# Nanobody mutants against 5-hydroxyisourate hydrolase

The surface that the nanobody covered on bacterial 5-hydroxyisourate hydrolase was a patch of strands and adjoining loops, with leucines among polar and charged side chains.

Target sequence: MSAITTHVLDTSRGCPASGVLVVLEVGDDGGYREVGRGTTDGDGRQKGLLPPGERPLQGRYRLTFHTGAYYAALGCESFYPTVSILFEIRDPAQHHHVPLLLSPHGYTTYRGS

Starting nanobody: QVQLQESGGGLVQAGGSLRLSCAASGRTSGIIPIGWFRQAPGKEREFVATVYPRIGLIVYADFVKGRFTLSRDNAKNMVYLQMNSLKPEDTAVYYCGALAPVDEDDDDDLAFYWGQGTQVTVSS

Residues were numbered sequentially along each chain, without an antibody scheme. All structures were models, and every statement about binding was a prediction from the modelled interface, not a measurement.

At the start, the nanobody's CDR3 residues Leu99, Leu110 and Phe112 gathered around target Leu9, while its Asp109 paired with target Arg45. Its Tyr52, in CDR2, lay against target Leu101 and Thr108, and framework residues covered target Ser12 to Gly14. Each mutant was built from and compared with the working design, meaning the best nanobody so far.

## 1. Positions 107, 110 and 112

Asp107Tyr, Leu110Phe and Phe112Asn together sent computed binding down. Leu110 had rested on target His7 and Leu9, and Phe112 on target Leu9, Gly14 and Cys15, whereas Asp107 only grazed the target. The mutant could not be placed reliably. Disturbed nonpolar packing was a plausible cause, but no single change could be blamed.

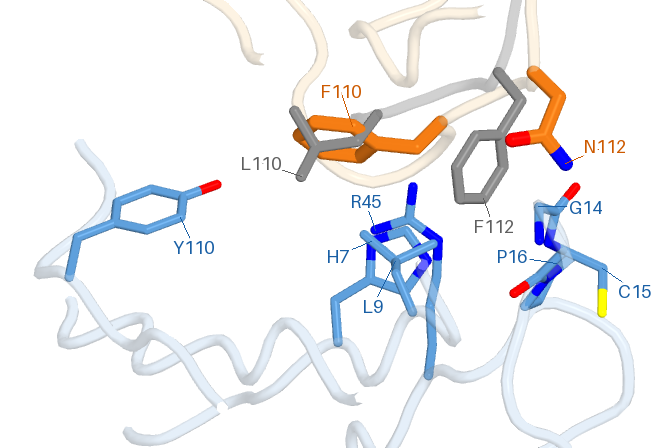
Leu110Phe and Phe112Asn on the earlier pose, with old side chains gray, new ones orange and target residues, including His7, Leu9 and Cys15, blue. Only one of the repeated predictions is pictured each time, with dashes for its possible hydrogen bonds; the text follows the consensus of the predictions, so the two can differ.

## 2. Position 108

Asp108His ranked about the same and was not kept. The aspartate had touched target His97 and hydrogen-bonded through its backbone to target Arg45. Histidine moved that backbone bond to His97 and leaned on target Gly112 and Ser113, suggesting that the negative charge was dispensable.

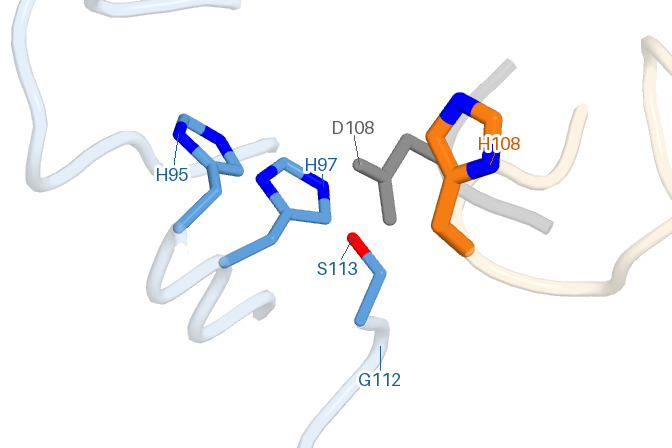
Asp108His beside target His95, His97, Gly112 and Ser113.

## 3. Position 108

With Asp108Gln, computed binding was essentially unchanged, and the aspartate stayed. The mutant's pose was uncertain, so the fate of the contacts with target Arg45 and His97 was unknown. The outcome again suggested tolerance of an uncharged polar residue.

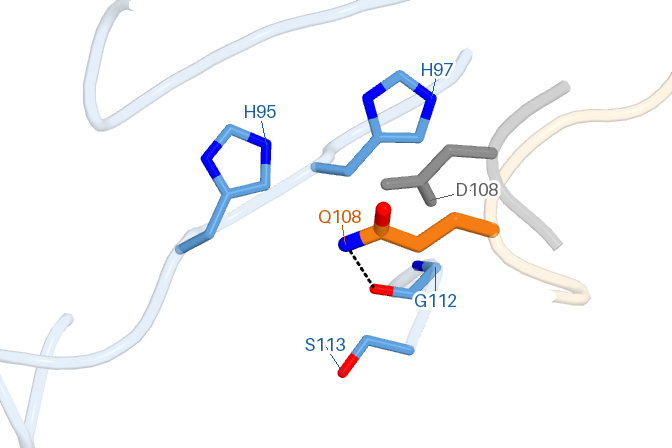
Asp108Gln near target His97, Gly112 and Ser113.

## 4. Positions 108, 109 and 110

The combination of Asp108Gln, Asp109Gln and Leu110Ile was predicted to destabilize the complex. No dependable pose emerged. Since Gln108 alone had been neutral, suspicion fell on removing the charge that paired with target Arg45, or on setting a differently branched side chain against target His7 and Leu9.

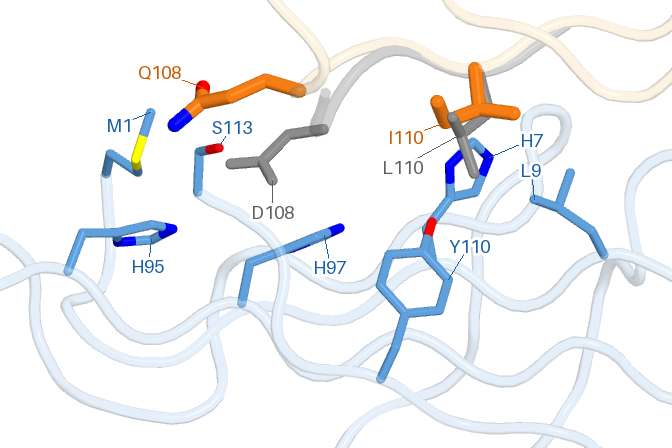
Asp108Gln and Leu110Ile on the earlier pose, near target His7, Leu9 and His97.

## 5. Position 28

Thr28Ile left the ranking about where it was and was not adopted. Neither side chain at this CDR1 position made lasting contact with the target, so the added nonpolar surface apparently had nothing to cover.

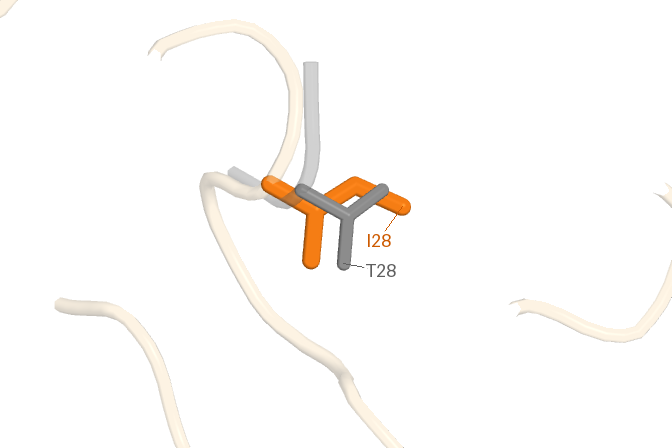
Thr28Ile, with no target residue near enough to draw.

## 6. Position 110

Leu110Phe on its own was expected to give a weaker binder. Leucine had fitted against target His7 and Leu9, and the mutant had no trustworthy pose. Both side chains are hydrophobic, so the larger, flat ring was probably the wrong shape.

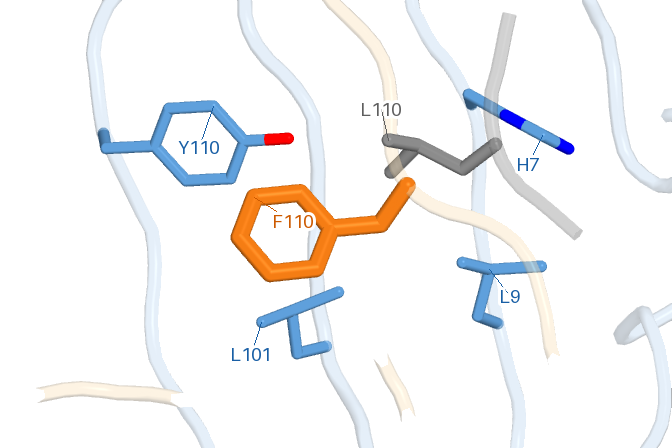
Leu110Phe among target His7, Leu9, Leu101 and Tyr110.

## 7. Position 112

Computed binding went down with Phe112Ser. The ring had spanned target Leu9, Gly14 and Cys15, where the absence of a glycine side chain lets a flat group approach the backbone. The mutant's placement was unresolved, but a small polar serine presumably could not cover that area.

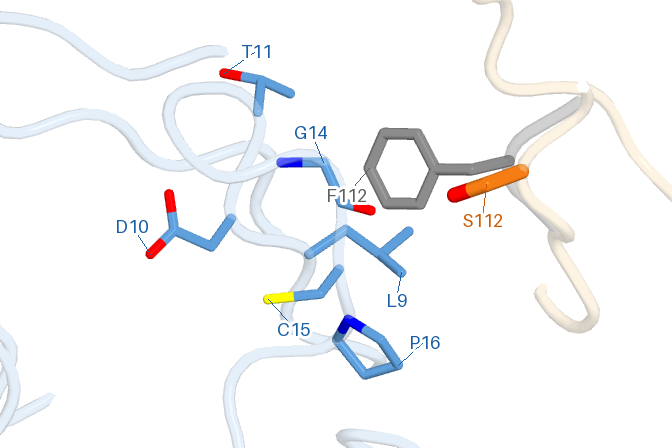
Phe112Ser on the earlier pose, facing target Leu9, Gly14 and Cys15.

## 8. Positions 32, 108 and 112

A mutant carrying Ile32Val, Asp108Lys and Phe112Leu ranked worse. It shortened the side chain touching target Tyr110, reversed a charge near target Arg45 and removed the ring over target Gly14. Without a reliable pose, these effects could not be separated.

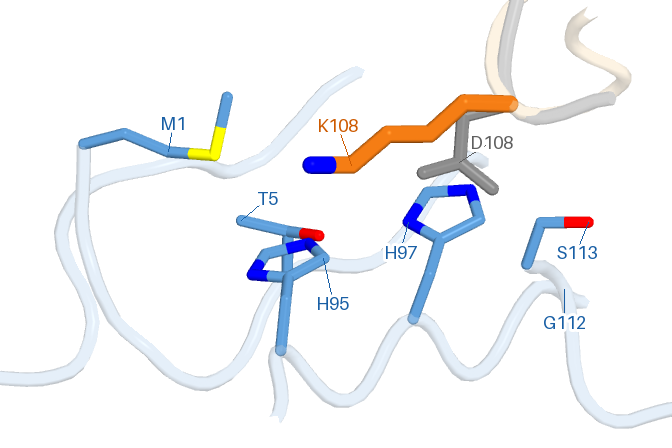
Asp108Lys on the earlier pose, near target His95, His97 and Ser113.

## 9. Position 110

Leu110Thr was predicted to destabilize the complex. It gave no convincing pose, but threonine is shorter and more polar than the leucine that had reached target His7 and Leu9. Taken with the phenylalanine result, this implied a need for both leucine's shape and its nonpolar character.

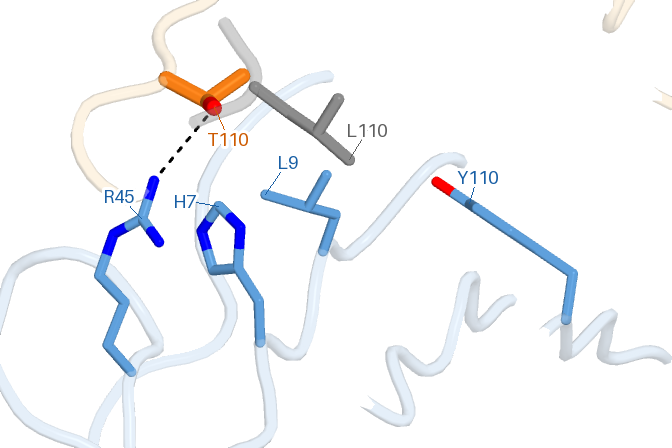
Leu110Thr beside target His7, Leu9, Arg45 and Tyr110.

## 10. Position 52

Tyr52Glu raised computed binding sharply, and this mutant became the working design. Tyrosine had lain against target Leu101 and Thr108, whereas glutamate hydrogen-bonded to target Ser103. The nanobody shifted: its Phe37 gained contact with target Ser12 and Arg13, and its Pro53 with target Thr11, while its Leu99 and Leu110 left target Leu9. A carboxylate suits a serine hydroxyl, though the gain may have owed as much to the overall reseating.

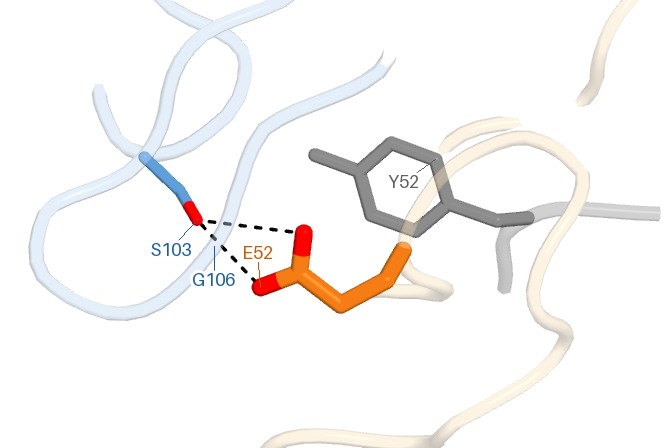
Tyr52Glu by target Ser103 and Gly106, with the earlier binder superposed on the new pose.

## 11. Positions 50, 54, 108 and 112

Thr50Ile, Arg54Asn, Asp108Lys and Phe112His together ranked far worse. Thr50 had only brushed the target, but Arg54 had met target Thr108 and Tyr110, and Asp108 had hydrogen-bonded to target Tyr110 and Gly112. The mutant could not be positioned with confidence. Making the ring at 112 more polar was one likely cost among several.

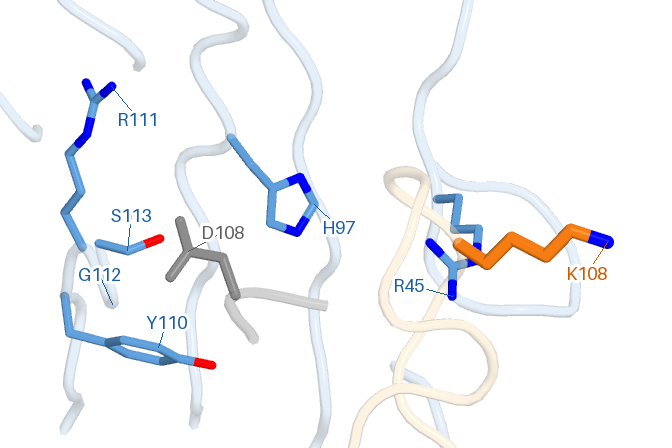
Asp108Lys on the earlier pose, near target Arg45, His97 and Tyr110 to Ser113.

## 12. Positions 34, 53 and 109

With Ile34Ala, Pro53Tyr and Asp109Glu, a much weaker binder was expected. Ala34 and Tyr53 both lost their predecessors' contact with target Thr11, although Tyr53 still reached target Leu101 and Thr108. Glu109 kept the salt bridge to target Arg45 but not the hydrogen bond to target His7. Uncovering Thr11 may have contributed, and the surviving charge pair did not rescue the mutant.

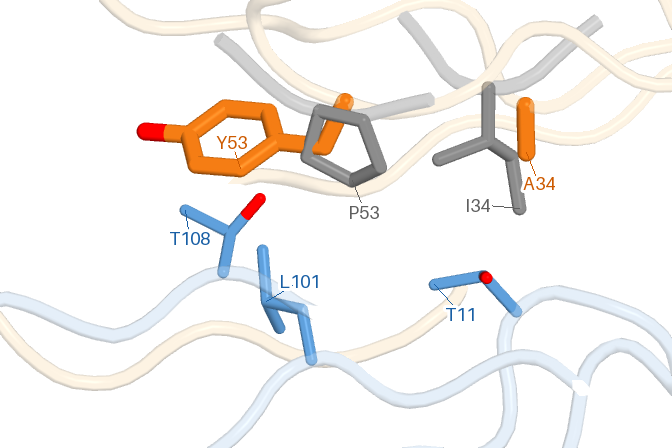
Pro53Tyr and Ile34Ala around target Thr11, Leu101 and Thr108.

## 13. Positions 33, 52, 55 and 100

Pro33Leu, Glu52Tyr, Ile55Leu and Ala100Gly left computed binding about level and were not carried forward. Tyr52 lost the bond to target Ser103, and neither Leu55 nor Gly100 held a contact. In a shifted pose, however, Leu33 reached target Thr11, and the nanobody's Phe47 formed a backbone-to-backbone hydrogen bond with target Ser12. Such gains may have offset the loss of glutamate, which was evidently not indispensable.

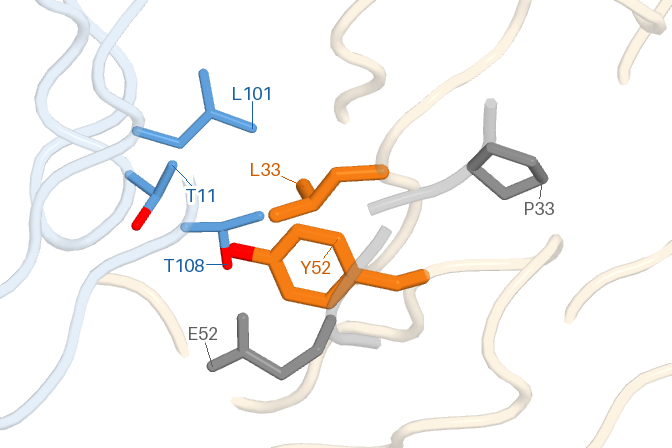
Glu52Tyr and Pro33Leu near target Thr11, Leu101 and Thr108, with the earlier binder superposed on the new pose.

## 14. Positions 52, 53 and 112

Combining Glu52Tyr, Pro53Phe and Phe112Lys was predicted to destabilize the complex severely. The changes removed the carboxylate at target Ser103, replaced the compact proline at target Thr11 and Leu101, and put a charge where the ring had covered target Leu9. No credible pose was available to distinguish their effects.

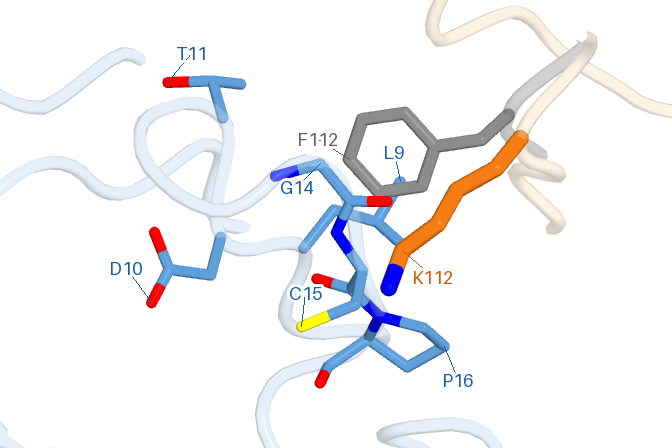
Phe112Lys on the earlier pose, opposite target Leu9, Thr11, Gly14 and Cys15.

## 15. Positions 53, 99, 110 and 112

Computed binding dropped steeply with Pro53Tyr, Leu99Phe, Leu110Ile and Phe112Val. The first three positions had all touched target Leu101, and the last had covered target Leu9 and nearby loop residues. The pose became uncertain, but the failure of these largely nonpolar replacements suggested that hydrophobicity could not substitute for fit.

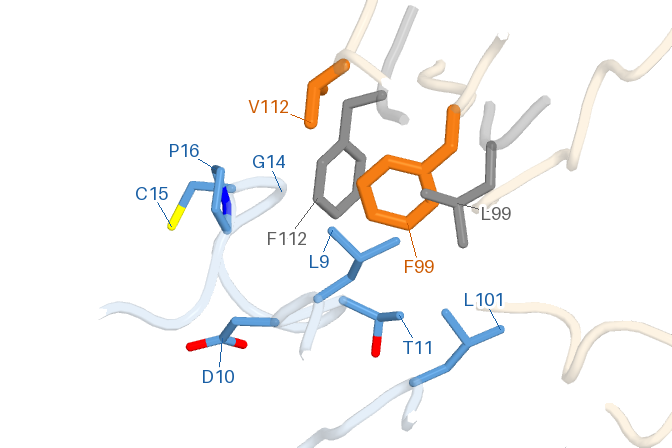
Phe112Val and Leu99Phe near target Leu9, Gly14, Cys15 and Leu101.

## 16. Positions 57, 103 and 109

The mutant with Leu57Arg, Asp103Ser and Asp109Asn ranked better and took over as the working design. Where Leu57 had made no stable contact, the long arginine hydrogen-bonded to the backbone of target His105. Asn109 replaced the salt bridge to target Arg45 with a hydrogen bond and let go of target His7, while nanobody position 103 stayed clear of the target. The nanobody's Leu99 and Leu110 also returned to target Leu9. No change earned the credit alone, but the salt bridge was not essential.

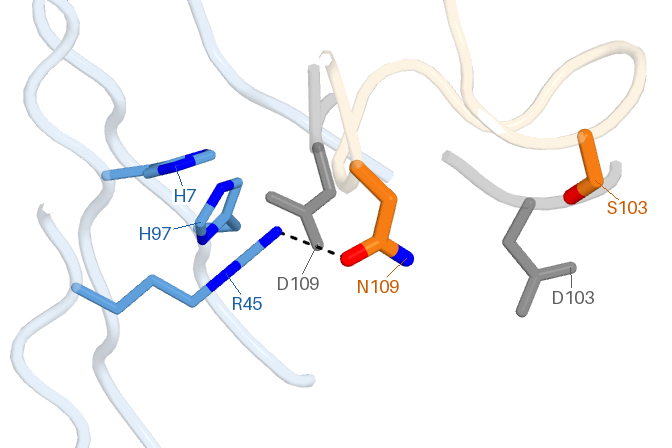
Asp109Asn and Asp103Ser, shown with target His7, Arg45 and His97.

## 17. Positions 53, 57, 108 and 109

Pro53Tyr, Arg57Lys, Asp108Glu and Asn109Val were expected to make a far weaker binder. Tyr53 lost proline's contact with target Thr11 and its backbone bond to target Thr108. Lys57 merely skimmed target His105, Glu108 left target His97, and Val109 had no polar side chain to offer target Arg45. The nanobody's Glu52 gained bonds to target His105, apparently too little to compensate.

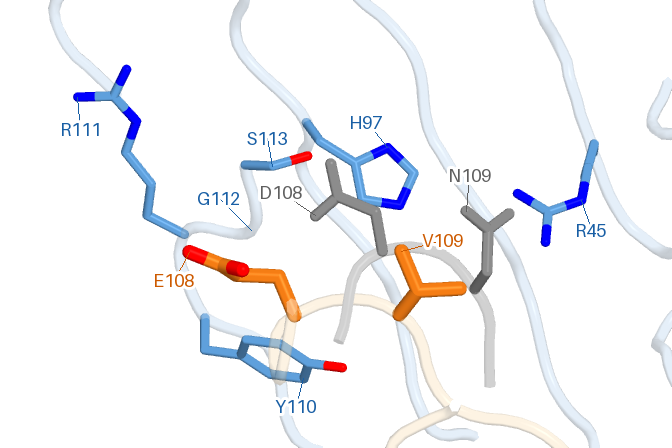
Asp108Glu and Asn109Val near target Arg45, His97, Tyr110 and Ser113.

## 18. Positions 33, 54, 56 and 107

Pro33Leu, Arg54Ser, Gly56Asn and Asp107Pro were together predicted to stabilize the complex, and all entered the working design. Leu33 settled against target Thr11, which proline had not reached. Ser54 and Pro107 gave up contacts with target Thr108 and Tyr110, respectively, and Asn56 made none.

The pose shifted, so that the nanobody's Phe47 bonded backbone to backbone with target Ser12 and its Glu52 switched from target Ser103 to Thr108. The Thr11 and Ser12 contacts had also appeared in mutant 13, hinting at a role for Leu33, although it was never tested alone.

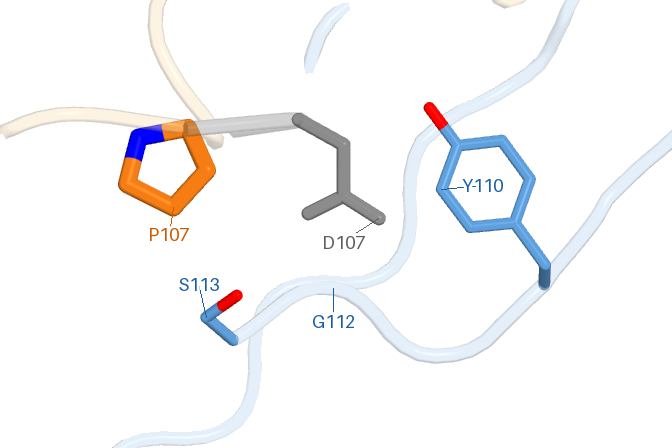
Asp107Pro beside target Tyr110, Gly112 and Ser113.

## 19. Positions 33, 52, 107 and 109

Restoring starting residues through Leu33Pro, Glu52Tyr, Pro107Asp and Asn109Asp ranked far worse. Pro33 lost target Thr11, and Tyr52 left target Thr108 for Ser103 and Gly106. The nanobody's Phe47 and Arg57 also lost their bonds to target Ser12 and Thr108. Position 107 stayed marginal, and Asp109 regained the salt bridge to target Arg45, which seemingly could not make up for the losses.

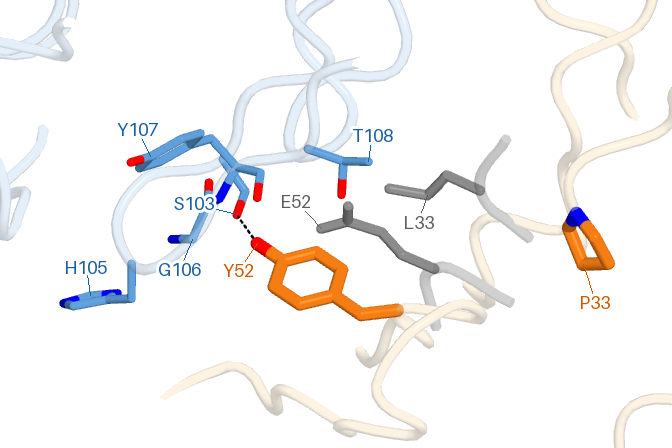
Glu52Tyr and Leu33Pro, shown with target Ser103, Gly106 and Thr108.

## The resulting design and the target's preferences

Mutant 18 was the best overall, ranking far better than the start with a confidently modelled interface. It carried Pro33Leu, Tyr52Glu, Arg54Ser, Gly56Asn, Leu57Arg, Asp103Ser, Asp107Pro and Asp109Asn.

Final nanobody: QVQLQESGGGLVQAGGSLRLSCAASGRTSGIILIGWFRQAPGKEREFVATVEPSINRIVYADFVKGRFTLSRDNAKNMVYLQMNSLKPEDTAVYYCGALAPVSEDDPDNLAFYWGQGTQVTVSS

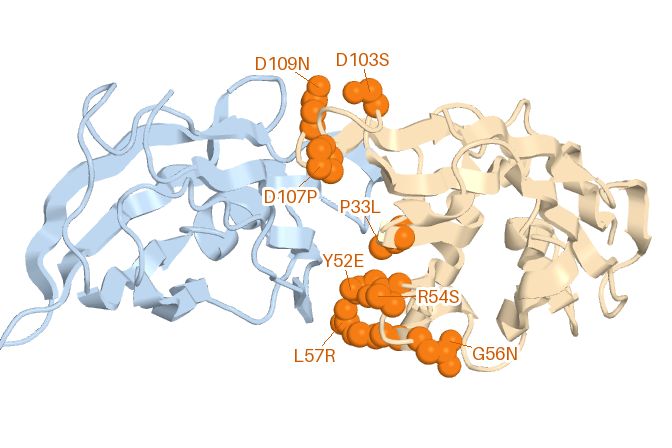
The whole final complex, with the target pale blue, the binder pale orange and side chains that differ from the start as orange spheres.

The predictions favored a closely fitted nonpolar center around target Leu9, made by the nanobody's Leu99, Leu110 and Phe112. Framework Phe37 and Trp114 joined that ring over target Gly14, while Leu33 and Phe47 held target Thr11 and Ser12.

At the edges, the models favored hydrogen-bonding side chains: the nanobody's Glu52 and Arg57 toward target Thr108, and its Asn109 toward target Arg45, where a salt bridge was optional. Only Tyr52Glu was shown to help by itself, and other changes could offset its absence. Nanobody position 108 accepted aspartate, histidine or glutamine in the starting background.

The predictions argued most directly against a bulkier or more polar residue at nanobody position 110 and a small polar one at 112, and every mutant that replaced either residue ranked lower. Aromatic replacements for the nanobody's Pro53 and lysine at its position 108 also looked best avoided, though they appeared only alongside other changes.